Q: The target is a cystatin domain-containing protein from Rhododendron.

Target sequence: MQGFDVGDIPGYVFVPVRPFVLYCRESLERIEGYAKFALDDYNKRNNTTYQIVKALKANVDVRTYYITFQVKDMAGSGSGSPTLNFQAKVETFQGQETVLFVAPEP

Starting minibinder sequence: SLRNQYLFIYSVIMELAKEYIKDVDVEKLSLKEKEKIVDDFYEKNKGYVKKVKKELGYENIKIDKEDFEIVFSYLF

In silico complex, binder last:
């Protein structure tokens, strides 16, 4: 998917979408917050009960994030609930989150 | 456009950041060292960047530490 898989990019090569470096707990929590915002939107639209587990990776183009994250399906409650990956594209301009895309990873 | 205003400010931050780390071997930096570089750079330069943003008439966009982190993603 565009923006979610950028591969290895040498530091001297300019491309619009770059891996976002998760410098610390605060940066990771911020990215997971964007993912949760998108997941909440997906759950409402699809009447599902997915819960975020953790962010796996993120790429960024200015203030547009492409986040791959792990979720678990709370509807299948029981020991060892299965997990799956989701992808979300979230704009964060002006401190306002807009979900441009959110879906299970193909 | 809003994106282009961000890009102009990002180019200002980028030029300052390149100078700031010109003698640093970024491939040898730990995540903690990268975090400290960004933290120190942000504190030293946030005032100047705010001034440049105002002089360009871009007062209605918000530039904070997250934007500096994004710029450093191009350098690290």
């Amino acid at each position: 998917m565009q923006g979610f898989d950028v591969g290895d990019i040498p530091g001297y090569v300019f491309v619009p979408v770059r891996p976002f470096v998760l410098y610390c707990r605060e940066s990771l929590e911020r990215i997971e917050g964007y993912a949760k915002f998108a997941l909440d939107d997906y759950n409402k639209r699809n009447n599902t009960t997915y819960q975020i587990v953790k962010a796996l990776k993120a790429n960024v183009d200015v203030r547009t994030y492409y986040i791959t994250f792990q979720v678990k399906d709370m509807a299948g409650s029981g020991s060892g609930s299965p997990t799956l990956n989701f992808q979300a594209k979230v704009e964060t301009f002006q401190g306002q989150e807009t979900v441009l895309f959110v879906a299970p990873e193909p | 456009s809003l994106r282009n205003q961000y890009l102009f400010i990002y180019s200002v931050i980028m030029e300052l950041a390149k100078e700031y780390i010109k003698d640093v071997d970024v491939e040898k930096l730990s995540l903690k060292e990268k975090e400290k570089i960004v933290d120190d750079f942000y504190e030293k330069n946030k005032g100047y960047v705010k001034k440049v943003k105002k002089e360009l008439g871009y007062e209605n966009i918000k530039i904070d530490k997250e934007d500096f982190e994004i710029v450093f993603s191009y350098l690290f």

A: All structures and binding changes here are computed predictions, not laboratory measurements.

Q: The first variant changes binder leucine 56 to lysine, in helix 2, where the leucine has no steady contact with the target. Does this swap compromise recognition?

A: No, predicted recognition improves, and the variant becomes the incumbent, the design to beat. The lysine makes no lasting contact either, so the contacts don't explain the gain.

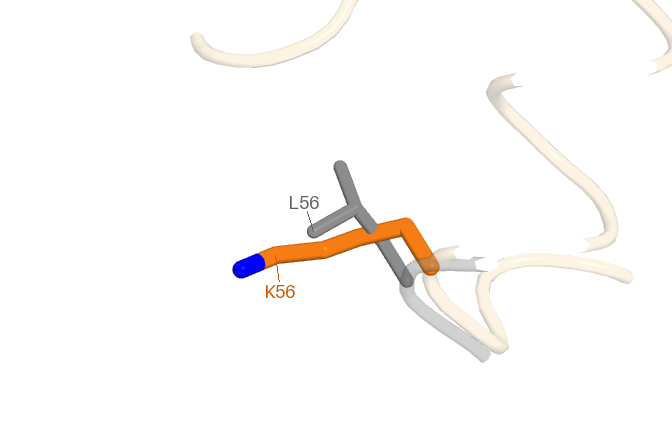
Binder leucine 56 to lysine, with the old side chain gray and the new orange; target residues, blue in close-ups, are too distant to appear. Each close-up shows one of several predicted models, with close polar atoms joined by dashes; a bond that most other predictions lack is treated as absent in the text.

Q: Binder Ile70, in helix 3, rests against target Phe20, Val60, Val62 and Tyr65. Is the isoleucine 70 to alanine variant worse at binding than the incumbent?

A: Yes, it is predicted to be far worse and is dropped. Alanine only grazes target Phe20, Val60 and Val62, and binder Leu2 loses target Phe93. A methyl group is probably too small to fill this hydrophobic patch.

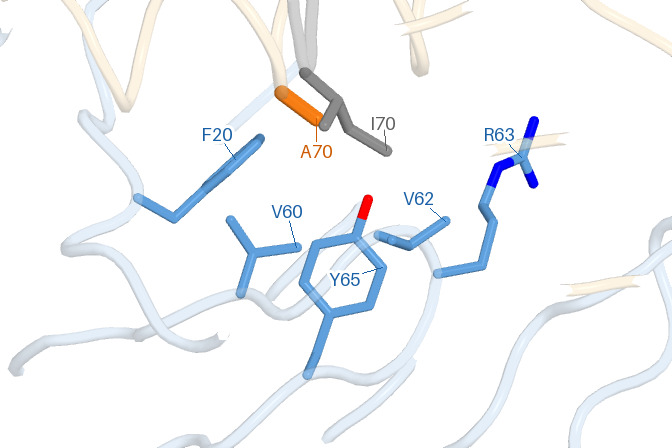
Binder isoleucine 70 to alanine, with target Phe20, Val60, Val62 and Tyr65.

Q: Binder Tyr6, in helix 1, touches target Val62, Arg63 and Phe93 and hydrogen-bonds to Gln94. Binder Glu66, in helix 3, forms salt bridges with target Arg30 and Arg63 and hydrogen bonds with Tyr34 and Tyr65. In which direction do tyrosine 6 to glutamate and glutamate 66 to histidine push binding?

A: Steeply downward in the prediction, so the incumbent stays. The binder cannot be placed reliably, leaving its new contacts unknown. Losing aromatic packing or charge pairing could each be responsible.

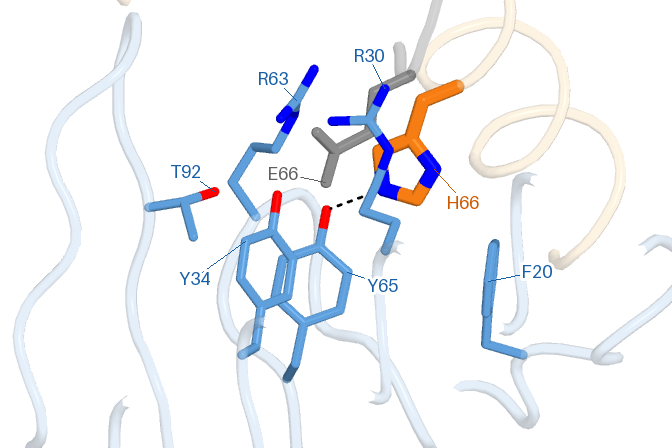
Binder glutamate 66 to histidine, with target Arg30, Tyr34, Arg63 and Tyr65.

Q: Binder Leu31, in helix 2, leans on target Tyr23, while binder Asp67, in helix 3, forms a salt bridge with target Arg63. Is binding impaired by leucine 31 to glutamate plus aspartate 67 to tryptophan?

A: Yes, predicted binding is severely impaired, and neither swap is kept. The glutamate meets target Cys24, and the tryptophan merely brushes Arg63. Binder Glu35 and Asp39 also end up near target Glu26. Both the lost salt bridge and repulsion between acids may contribute.

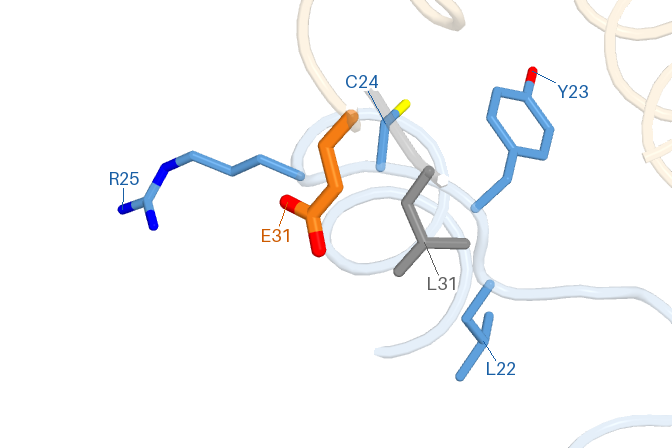
Binder leucine 31 to glutamate, with target Leu22, Tyr23, Cys24 and Arg25.

Q: Binder Ile61, in a loop, just reaches target Gln94. Does isoleucine 61 to histidine compromise recognition?

A: No, modelled recognition is essentially unaffected, and the incumbent stays. Histidine touches target Gln94 just as lightly, while contacts elsewhere come and go. This side chain seems peripheral to the interface.

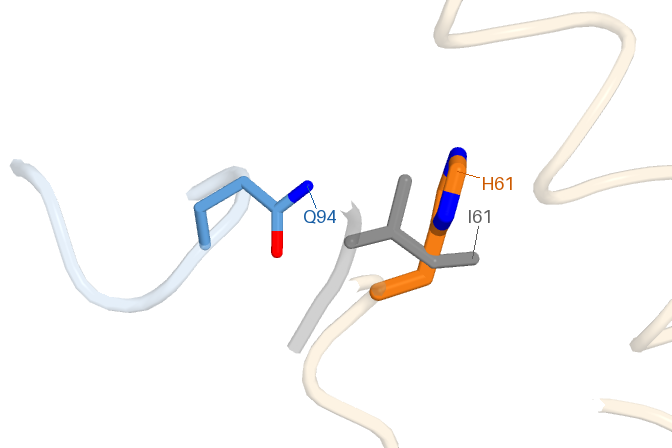
Binder isoleucine 61 to histidine, with target Gln94.

Q: Binder Tyr10, in helix 1, sits against target Val62, and binder Val38, in helix 2, against target Tyr23. Is the variant with tyrosine 10 to leucine and valine 38 to alanine worse at binding?

A: No, it is predicted to be about equivalent, and it is not adopted. The leucine skims target Val62, and the alanine has no stable partner. The binder shifts, its Arg3 trading a salt bridge with target Asp61 for one with Glu91. Such rearrangement may offset the reduced packing.

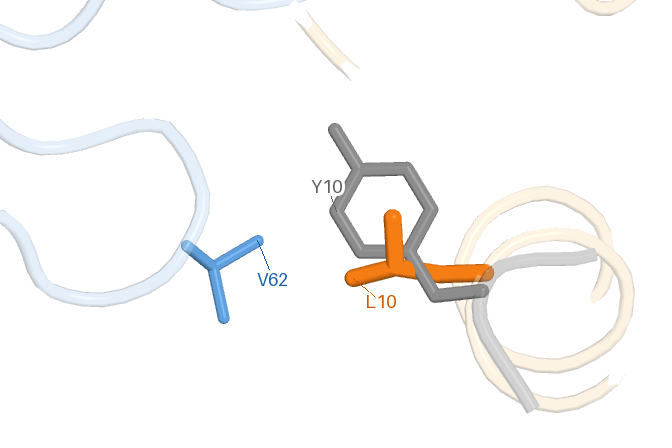
Binder tyrosine 10 to leucine near target Val62, with the old binder overlaid on the new pose.

Q: Binder Lys34, in helix 2, lies against target Tyr23. In which direction does lysine 34 to phenylalanine push binding?

A: Nowhere much; predicted binding stays put, as does the incumbent. Phenylalanine meets the same tyrosine, suggesting that lysine's hydrocarbon stem already serves about as well as a ring.

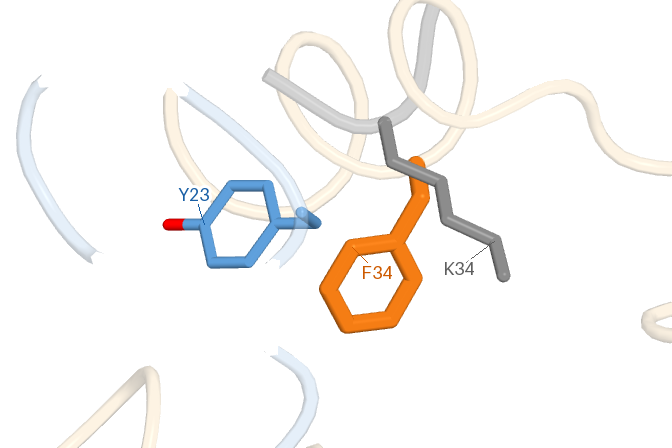
Binder lysine 34 to phenylalanine, with target Tyr23.

Q: In binder helix 2, Glu35 touches target Cys24, while Glu55 has no regular target contact. Is binding impaired by glutamate 35 to glutamine with glutamate 55 to lysine?

A: Not at all; predicted binding is enhanced, and this becomes the incumbent. The glutamine keeps target Cys24, and the lysine finds no steady partner. Binder Leu31, Val38 and Glu69 gain packing against target Leu22, though binder Ser73 loses target Phe20. The added packing or the more positive overall charge may help, but neither swap can be credited alone.

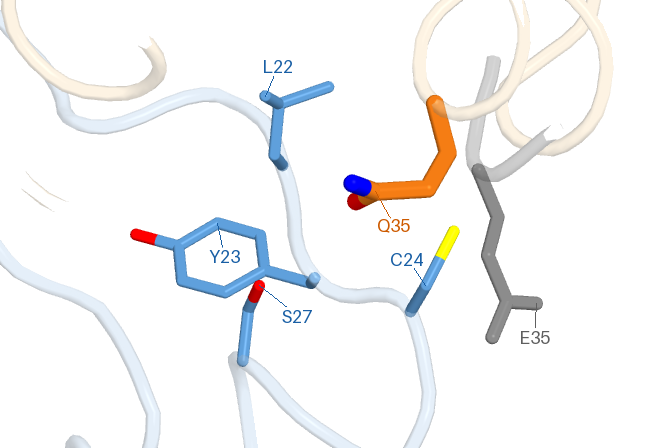
Binder glutamate 35 to glutamine, with target Leu22, Tyr23, Cys24 and Ser27.

Q: Binder Lys62, in a loop, hydrogen-bonds through its backbone to target Gln94. Does lysine 62 to glycine compromise recognition?

A: Yes, predicted recognition is compromised, so lysine stays. Glycine holds no steady contact, and binder Tyr6 also loses a hydrogen bond to target Gln94. Glycine has the backbone atoms needed, but its flexibility may loosen the loop that positions them.

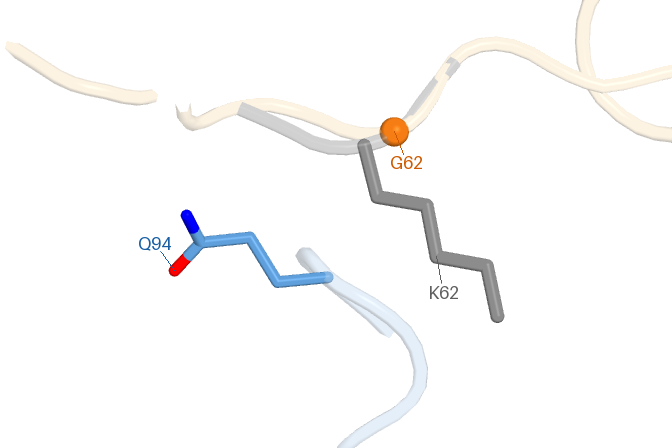
Binder lysine 62 to glycine, with target Gln94.

Q: Binder Arg3, in helix 1, forms a salt bridge with target Asp61 and touches Val62. Binder Lys65, in helix 3, grazes target Glu26. Is the variant with arginine 3 to asparagine and lysine 65 to glutamate worse at binding?

A: Yes, it is computed to be worse and is set aside. The asparagine only brushes target Val62 and Phe93, the glutamate has no lasting contact, and some packing moves from target Val21 and Leu22 to Tyr23. The missing salt bridge is a plausible cost, though an acid near target Glu26 could also hurt.

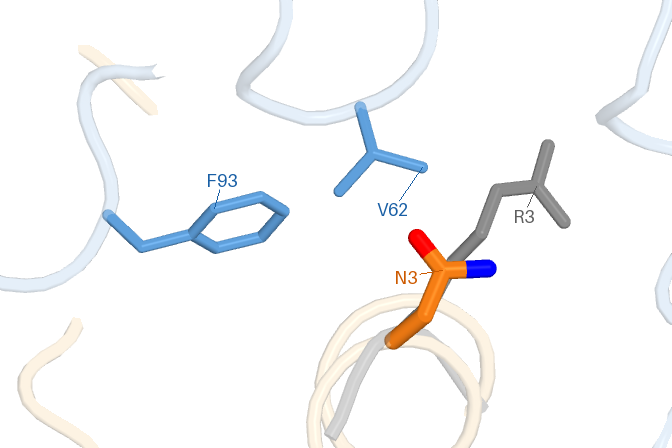
Binder arginine 3 to asparagine near target Val62 and Phe93, with the old binder overlaid on the new pose.

Q: Binder Gln5, in helix 1, has no consistent target contact, and binder Tyr74, in helix 3, rests on target Arg18. In which direction do glutamine 5 to isoleucine and tyrosine 74 to arginine push binding?

A: Upward in the prediction, and both swaps join the incumbent. The isoleucine makes no steady contact. The arginine lies against target Tyr12 and Arg18 and hydrogen-bonds to the backbone of Val15 and Pro16. The binder shifts, bringing its Lys34, Gln35 and Val38 against target Tyr23. The new hydrogen bonds may outweigh repulsion from target Arg18, although the swaps' effects are not separated.

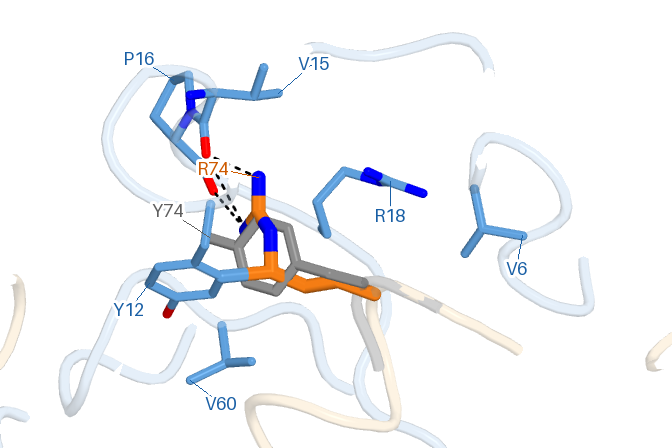
Binder tyrosine 74 to arginine near target Tyr12, Val15, Pro16 and Arg18, with the old binder overlaid on the new pose.

Q: Binder Gln35 now touches target Tyr23 and Cys24. Is binding impaired by glutamine 35 to aspartate?

A: No, predicted binding is preserved, and the incumbent keeps glutamine. Aspartate reaches both residues too. Since an acid is tolerated here, removing this position's charge may not explain the earlier gain.

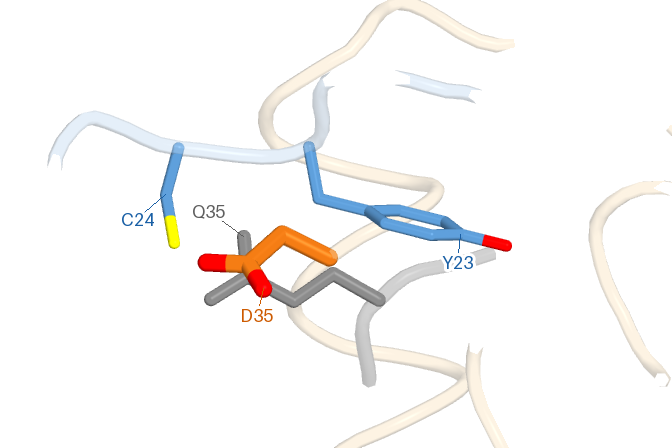
Binder glutamine 35 to aspartate, with target Tyr23 and Cys24.

Q: Binder Arg3 pairs with target Asp61, and binder Glu66 bonds with target Arg30, Arg63, Tyr34 and Tyr65. Do arginine 3 to alanine and glutamate 66 to tyrosine compromise recognition?

A: Yes, modelled recognition is badly compromised, and the incumbent stands. The alanine scarcely reaches target Val62 and Phe93, and the tyrosine keeps only packing against Arg30. Neutral side chains cannot replace the salt bridges, which probably explains the fall, though each swap's share is unknown.

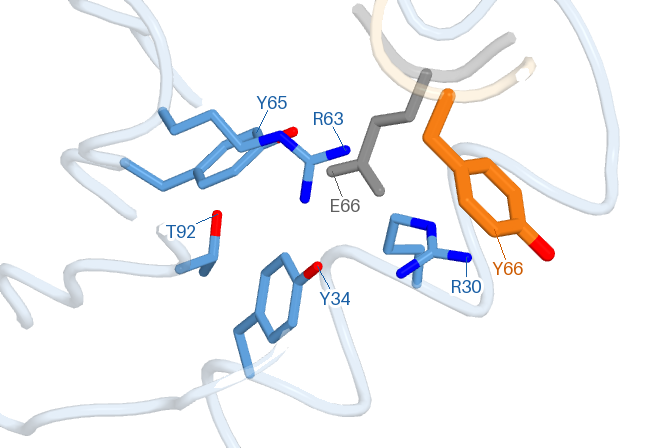
Binder glutamate 66 to tyrosine, with target Arg30, Tyr34, Arg63 and Tyr65.

Q: Binder Leu31 nestles against target Leu22 and Tyr23, and binder Phe72, in helix 3, lightly touches that tyrosine. Is the variant with leucine 31 to arginine and phenylalanine 72 to tryptophan worse at binding?

A: Yes, it is predicted to be worse and is discarded. The arginine retains only target Tyr23, and the tryptophan has no stable contact. Binder Lys34 and Glu69 each lose an interaction with target Tyr23. The larger side chains may fit this target loop less well.

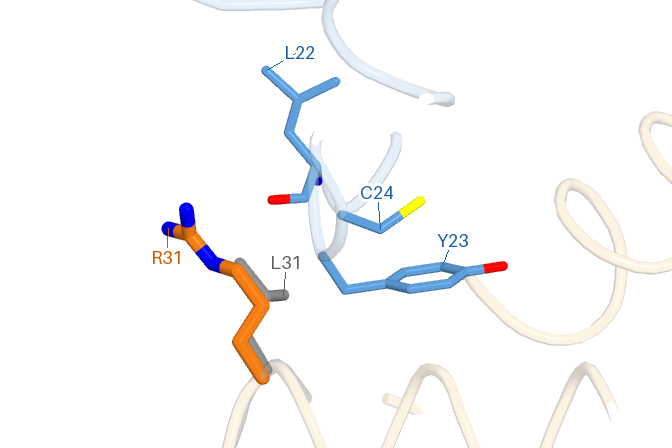
Binder leucine 31 to arginine near target Leu22, Tyr23 and Cys24, with the old binder overlaid on the new pose.

Q: Binder Ile70 covers target Phe20, Val60, Val62 and Tyr65. Along the same helix, Ser73 touches target Phe20 and hydrogen-bonds to Tyr23 and the Val21 backbone. In which direction do isoleucine 70 to tyrosine and serine 73 to isoleucine push binding?

A: Sharply downward in the prediction, so neither is kept. The tyrosine contacts target Val60, Asp61 and Val62, bonding to the Val62 backbone, but leaves Phe20 and Tyr65. The new isoleucine touches target Phe20 without serine's hydrogen bonds. Extra bulk, lost bonds or both could be responsible.

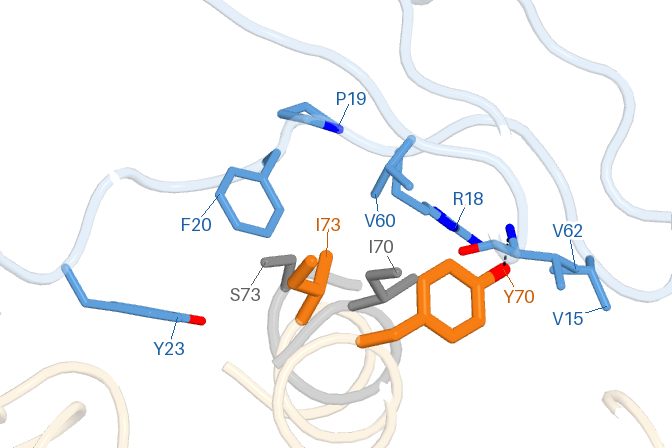
Binder isoleucine 70 to tyrosine and serine 73 to isoleucine, with target Phe20, Tyr23, Val60 and Val62.

Q: Binder Glu27, in a loop, has no steady target partner, while binder Gln35 meets target Tyr23 and Cys24. Is binding impaired by glutamate 27 to leucine with glutamine 35 to methionine?

A: No, it is expected to be preserved, and the incumbent remains. The leucine finds no partner either, and the methionine lies against target Leu22 and Cys24. Other contacts shift from target Tyr23 toward Leu22, apparently an even trade.

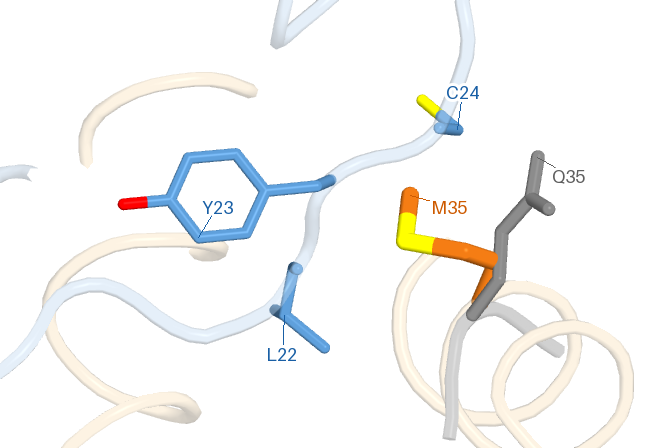
Binder glutamine 35 to methionine, with target Leu22, Tyr23 and Cys24.

Q: Which design is best overall?

A: The incumbent, predicted to bind far better than the start, with a confidently modelled interface. It carries glutamine 5 to isoleucine, glutamate 35 to glutamine, glutamate 55 to lysine, leucine 56 to lysine and tyrosine 74 to arginine.

Final sequence: SLRNIYLFIYSVIMELAKEYIKDVDVEKLSLKEKQKIVDDFYEKNKGYVKKVKKKKGYENIKIDKEDFEIVFSRLF

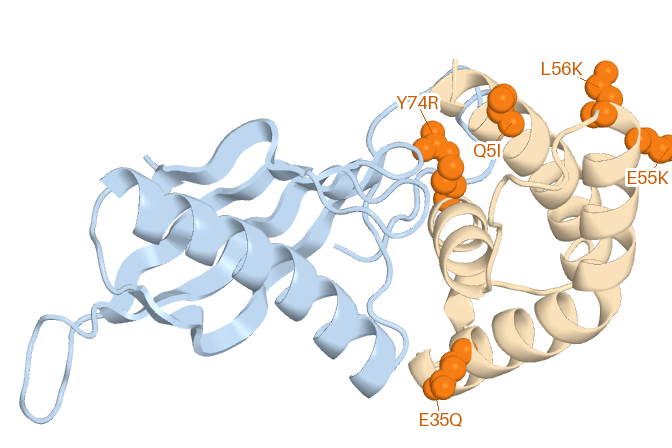
The final complex, with the target pale blue, the binder pale orange and side chains that differ from the start as orange spheres.

Q: What does this target want from a binder?

A: The predictions most clearly favor a medium-sized hydrophobic residue like binder Ile70 against target Phe20, Val60, Val62 and Tyr65. Paired swaps also suggest keeping binder Glu66 and Asp67 acidic for the target's Arg30 and Arg63 patch, binder Arg3 basic for target Asp61, and binder Tyr6 aromatic beside target Phe93 and Gln94. With the same caveat, they favor a small polar Ser73 and a hydrophobic Leu31 on the binder for the target loop around Tyr23, and binder Arg74 donating hydrogen bonds to the target backbone.

Binder positions 10, 34, 35, 38 and 61 appear tolerant, and lysines at 55 and 56 accompany predicted gains without steady target contact. The predictions disfavor shrinking binder position 70 to alanine, putting glycine at 62, enlarging 70 and 73 together, and combinations that remove the salt bridges to the target's arginines.